User: The target is an AsnC family transcriptional regulator from Rhodopseudomonas.

Target sequence: MTSKLDQINLRILAALQVDCSRSQRELADEVGLSQNALWRRLKALEASGAITGYGARVSQEAAGVPMTVFVMVRTRRHSAEWLRRFRAQIESIPEVVAFYRISGDFDYMLKIAARDMNNYDKVYQTIINKTELETVTSYFSMEAIIDGRPFPVGR

Starting minibinder: SSSSKGYRLIEVRVHLPRPGARILEVKPLLGLKEEDVKAELRKVGDKEVLIVDLRIPRSKKEVIAQVVLQRGIHRLVLFFLFRFEDN

Structure prediction before any mutation:
Amino acid sequence: MTSKLDQINLRILAALQVDCSRSQRELADEVGLSQNALWRRLKALEASGAITGYGARVSQEAAGVPMTVFVMVRTRRHSAEWLRRFRAQIESIPEVVAFYRISGDFDYMLKIAARDMNNYDKVYQTIINKTELETVTSYFSMEAIIDGRPFPVGR
Amino acid sequence: SSSSKGYRLIEVRVHLPRPGARILEVKPLLGLKEEDVKAELRKVGDKEVLIVDLRIPRSKKEVIAQVVLQRGIHRLVLFFLFRFEDN
Repeated sequence: MTSKLDQINLRILAALQVDCSRSQRELADEVGLSQNALWRRLKALEASGAITGYGARVSQEAAGVPMTVFVMVRTRRHSAEWLRRFRAQIESIPEVVAFYRISGDFDYMLKIAARDMNNYDKVYQTIINKTELETVTSYFSMEAIIDGRPFPVGR
Repeated sequence: SSSSKGYRLIEVRVHLPRPGARILEVKPLLGLKEEDVKAELRKVGDKEVLIVDLRIPRSKKEVIAQVVLQRGIHRLVLFFLFRFEDN
């Protein structure tokens, strides 16, 4: 990231994270740009990967998946080929809403949004299928205090 | 009866989709003593149910208990959070 010109882009990103449903005219007015200048900046932000997509935020209750489970995985395998296969399997599971490789006592962390315990169990069985895992620890969330909050942009 | 003892009695039943779990730990995390939390696994037909009995002092507005189950390589960490409103 770069120069003073990025301050306008940071304002664009901040505004979009709060509400991306506004017209380009409305957004341009908020950030102090013409519509053409905004359009060019948006296309550049999309092309660079700074904007990864646009979407609505949906409550887990409305989506019918109110159960949140954080799953910690330890494995005996650490090769790039094993990760590729494991990644492909995890990517096939729509209930998995986050997947991280981490350091420490566990190798991977998953966040799962599931309907109930039976649905979670099916997800678990899929996770362990055809994989060599040492341990799987599932932490069932008590409550979501902050989740999905916009990233602080700038500085 | 139970409401006159200064305690609330709550029983939570968690239906487990697979048999073969065992209880590793039953732990009061907030507002409870060890004797206030009990857990057992009970067969109901060909399935298992985790039964958690909580004895909650009426003076407490929030309590948390933890139960840890193990089934093979799978460890399940369950929390039981209760909040009570007083005016």

All structures and binding effects here are computed and would need experiments to confirm them.

For the first trial, is I73V/F79R/L81P in the binder beneficial, detrimental or neutral?

Advisor: Strongly detrimental, by prediction, so the starting design remains the reference, the best so far. In it, binder I73 packs against target L133 and forms a backbone hydrogen bond with V136. Further along, binder F79 rests on target M142, and L81 grazes M142 and E143. The variant has no reliable pose. Valine shortens a hydrophobic side chain, arginine puts charge beside methionine, and proline tends to disrupt strands; any of these could contribute.

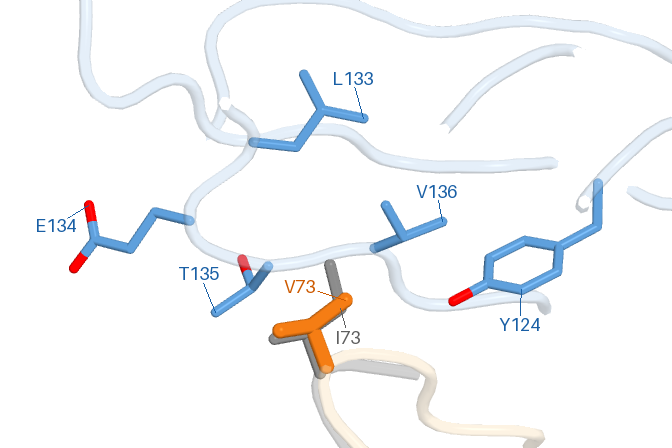
I73V near target L133, E134 and V136, with the old side chain gray, the new one orange and target residues blue. Dashes in these pictures mark polar contacts in a single prediction; the text goes by what most predictions agree on, which may be fewer bonds.

User: How does H74Q rank against the reference?

Advisor: Above it in predicted binding, so it becomes the reference. On the binder's interface strand, H74 packs against target Y120, Y124 and V136 and hydrogen-bonds to S138. Q74 keeps the Y124 contact and hydrogen-bonds to Y120 instead, while binder L76 gains packing on Y120. The flexible amide may fit beside these tyrosines better than a rigid ring.

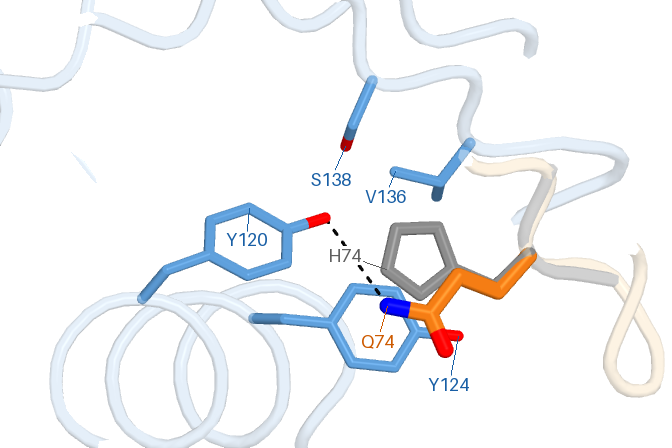
H74Q with target Y120, Y124, V136 and S138.

User: Does D36E compromise binding?

Advisor: No, predicted binding is intact, and the reference stays. The mutation lengthens an acidic side chain in a binder loop, and neither version makes steady contact with the target.

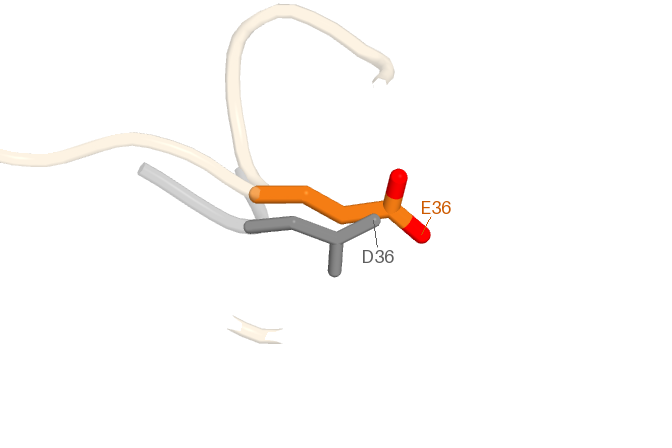
D36E, with no target residue close enough to show.

User: What does E40R do to affinity?

Advisor: It leaves predicted affinity about where it is, so it is not kept. Position 40 lies on a binder strand outside the interface, which probably explains why even a charge reversal matters little.

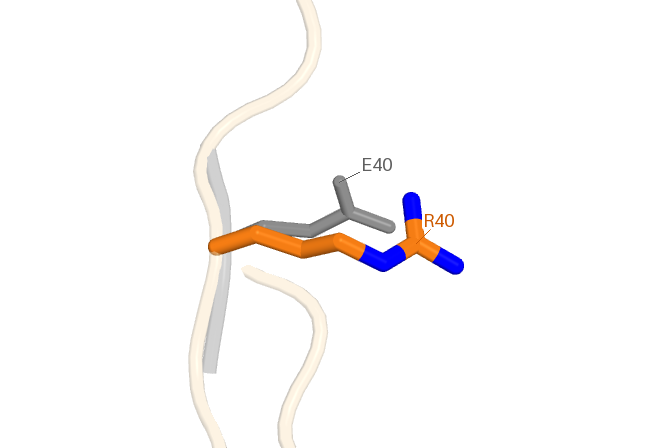
E40R, with no target residue nearby.

User: If P17S were the only difference from the reference, would binding remain the same?

Advisor: No, it is predicted to decrease, and proline stays. In a binder loop, P17 packs against M117 and D121 of the target helix. Serine still touches D121 and hydrogen-bonds to N118, and binder R71 gains a salt bridge to D121. However, the M117 contact disappears, as do the hold of binder Q74 and L76 on Y120 and the packing of binder I73 on E134. Proline's nonpolar, rigid ring may seat the binder in a way the new polar contacts cannot replace.

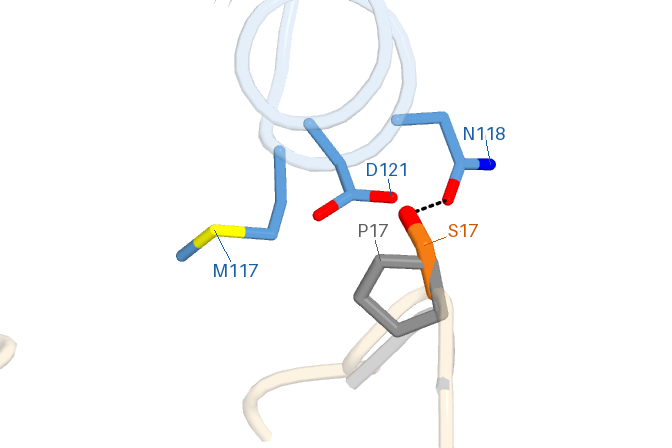
P17S with target M117, N118 and D121.

User: Up, down or flat: how does S2N affect binding?

Advisor: Flat in the prediction, leaving the reference unchanged. This exchanges small polar residues near the binder's N-terminus, and neither engages the target consistently.

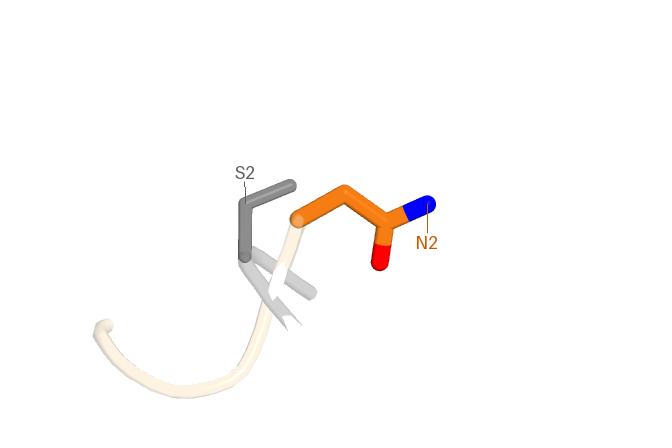
S2N, with no target residue in range.

User: Which label fits I64Y/Q74F/L76I: beneficial, detrimental or neutral?

Advisor: Detrimental, with a large predicted loss, so it is dropped. In the reference, binder I64 packs on target M142, Q74 hydrogen-bonds to Y120, and L76 lies against Y120 and F140. No dependable complex emerges for the variant. Tyrosine adds bulk, phenylalanine cannot make glutamine's hydrogen bond, and isoleucine branches closer to the backbone than leucine. The trial cannot separate these effects.

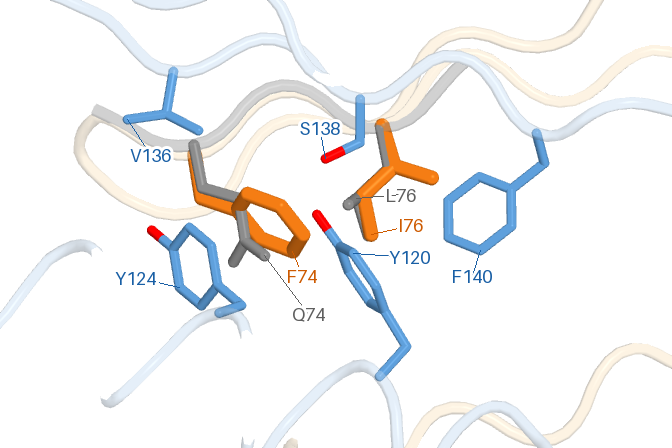
Q74F and L76I with target Y120, Y124 and F140.

User: Where does Q74D/R75L/V77T rank against the reference?

Advisor: Far below it in predicted binding, and it is set aside. Binder R75 and V77 normally pair with the target strand through backbone hydrogen bonds to V136, S138 and F140, while their side chains cover T137 and Y139. The variant's placement is too uncertain to assign contacts. Aspartate may be too short to reach Y120 as Q74 does, leucine removes a charge, and threonine adds polarity beside Y139, but none is tested alone.

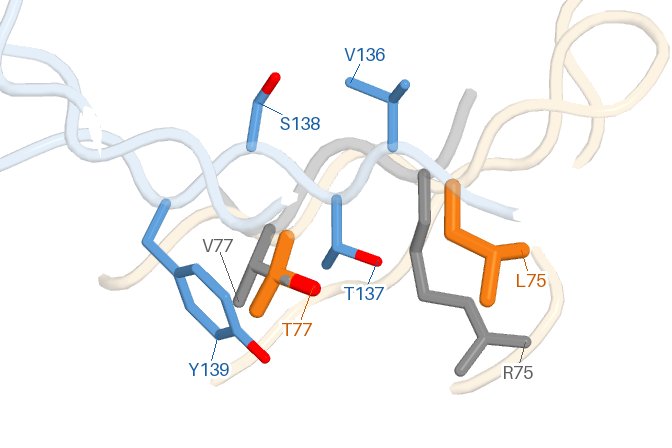
R75L and V77T with target V136, T137, S138 and Y139.

User: Tell me whether Q74L/R75V/V77N compromises binding.

Advisor: Yes, predicted binding is severely compromised, so the reference holds. Binder V75 and N77 preserve the strand pairing and still touch target T137 and Y139. N77 even adds a hydrogen bond to the S138 backbone, and binder R71 gains a salt bridge to D121. L74 packs on target Y124 and V136 but cannot hydrogen-bond to Y120, and binder L76 loses Y120 too. That loss, or polar asparagine against Y139, could be responsible. Strand pairing alone appears insufficient.

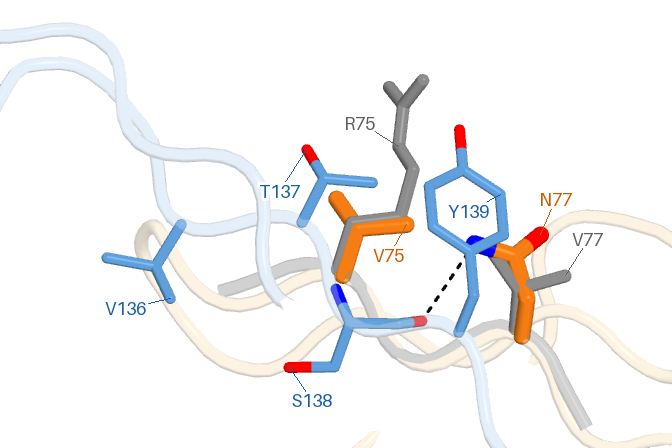
R75V and V77N with target V136, T137, S138 and Y139.

User: What does S3D/K47G/R83K do to affinity?

Advisor: It raises predicted affinity, and all three mutations join the reference. Binder positions 3 and 47 have no steady target contact before or after, and K83 retains the salt bridge that R83 makes with target E143. Elsewhere, binder L16 gains packing on M117, P17 shifts from M117 to N118, and L81 settles against E143. A subtle reseating may explain the gain, but no single mutation can be credited.

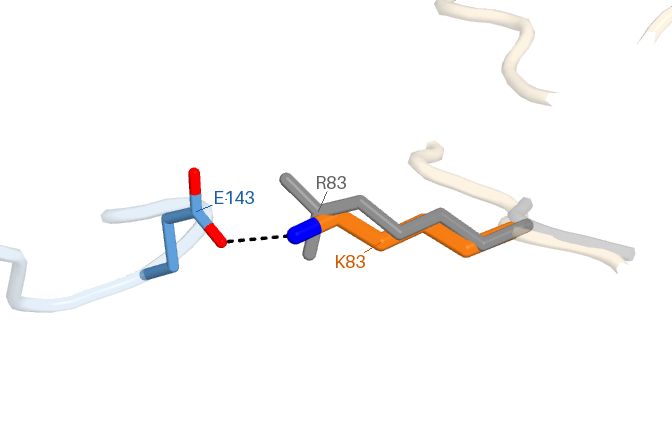
R83K with target E143.

User: With K60E as the only change, would binding remain the same?

Advisor: Yes, it is expected to stay much the same, so K60 is retained. The charge flips in a binder loop where neither lysine nor glutamate has a lasting partner on the target.

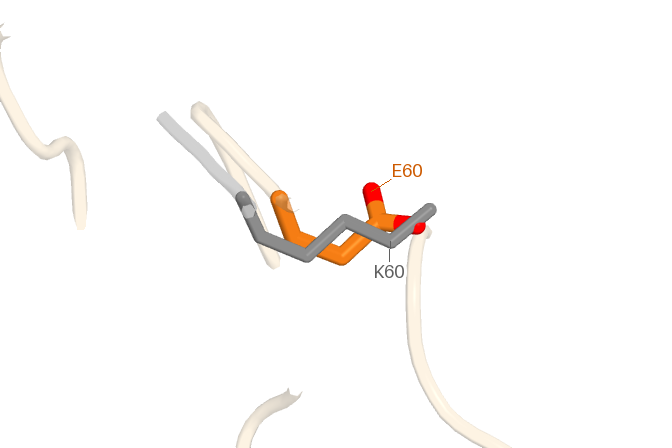
K60E, with no target residue close by.

User: Is binding up, down or flat with Q74W?

Advisor: Sharply down in the prediction, so glutamine stays. Binder Q74 hydrogen-bonds to target Y120 and packs on Y124, whereas tryptophan yields no credible pose. As a lone mutation, it shows how sensitive this position is. The site accepts histidine's smaller ring, so the double ring is probably too bulky.

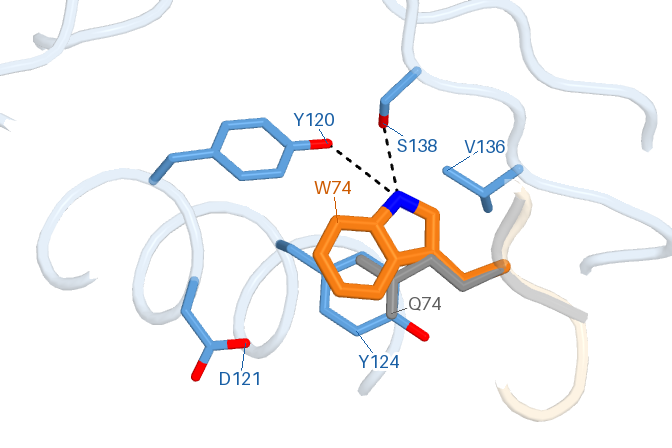
Q74W with target Y120, D121, Y124, V136 and S138.

User: Would you call K5N/E40R/K61R beneficial, detrimental or neutral?

Advisor: Neutral, as modelled, and none is carried forward. Binder loop positions 5 and 61 and strand position 40 all lack steady target contacts with either side chain, consistent with the earlier E40R trial.

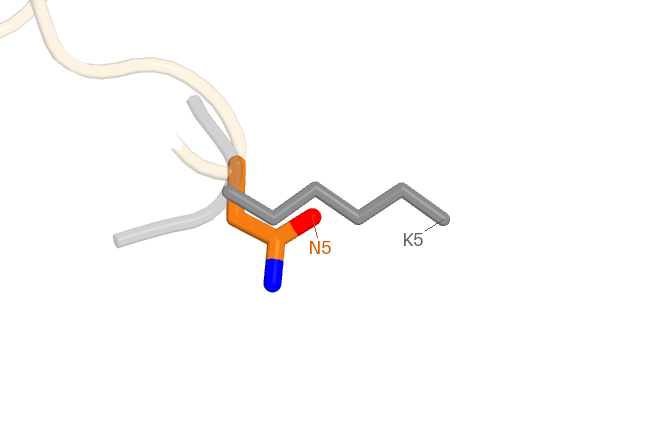
K5N, with no target residue near enough to draw.

User: How should K43R be ranked against the reference?

Advisor: Level with it in predicted binding, so the reference stands. The mutation preserves a positive charge on a binder strand, and neither residue holds on to the target.

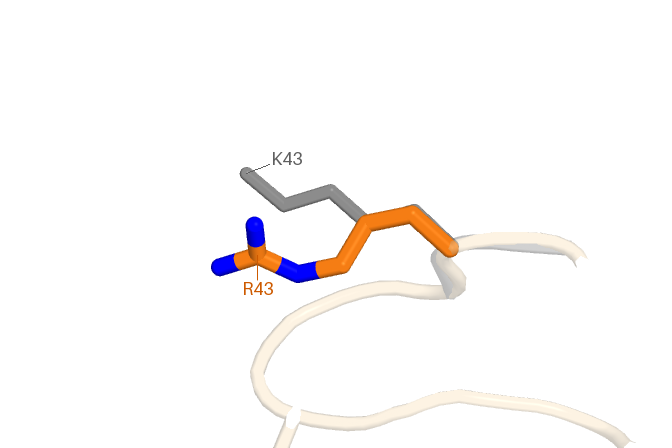
K43R, with no target residue in range.

User: Does V14W/I64L/V77F compromise binding?

Advisor: Yes, heavily, according to the prediction, and it is not adopted. Binder V14 only brushes target M117, while W14 packs against it. L64 meets M142 as I64 does, and F77 keeps valine's backbone bonds and Y139 contact while adding T137. These contacts do not explain the loss. The larger rings might strain the fold or the fit, but that is conjecture.

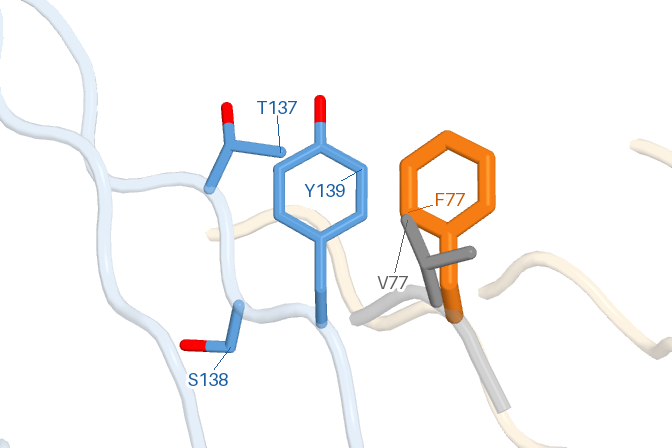
V77F with target T137, S138 and Y139.

User: Which design is best overall, and what does this target want from a binder?

Advisor: The best carries S3D/K47G/H74Q/R83K. It is predicted to bind far better than the start, with a confidently modelled interface.

Final sequence: SSDSKGYRLIEVRVHLPRPGARILEVKPLLGLKEEDVKAELRKVGDGEVLIVDLRIPRSKKEVIAQVVLQRGIQRLVLFFLFKFEDN

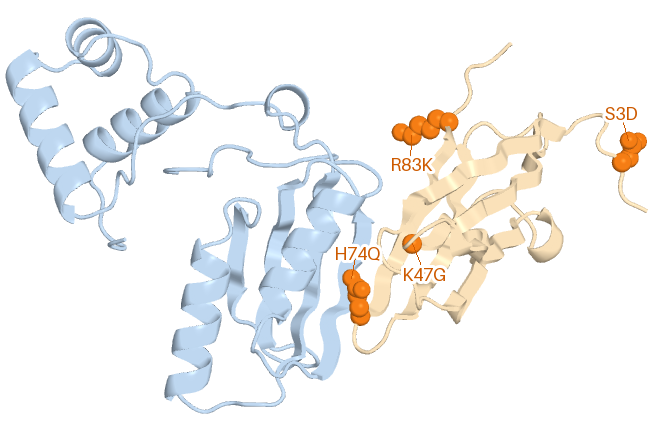
The final complex, with the target pale blue, the binder pale orange and the side chains that differ from the start as orange spheres.

The predictions favor a binder that pairs its backbone, at positions 73, 75 and 77, with target V136, S138 and F140. Hydrophobic side chains line this pairing: binder I73 on target L133, L76 on Y120 and F140, V77 on Y139, L78 on F140, and I64, F79 and L81 on M142. Binder R75 covers T137. Those mutated here change only in combinations, so their individual requirements remain uncertain.

Against the target helix, the clearest preferences are glutamine at binder position 74, hydrogen-bonding to Y120, and proline at 17, with L16 packing on M117. Positive side chains meet the target's acids: binder R18 and R71 at D121, and K83 at E143.

The predictions argue against tryptophan at 74, serine at 17, and replacing several interface residues at once, even when contacts are added. Mutations confined to positions away from the target make little predicted difference.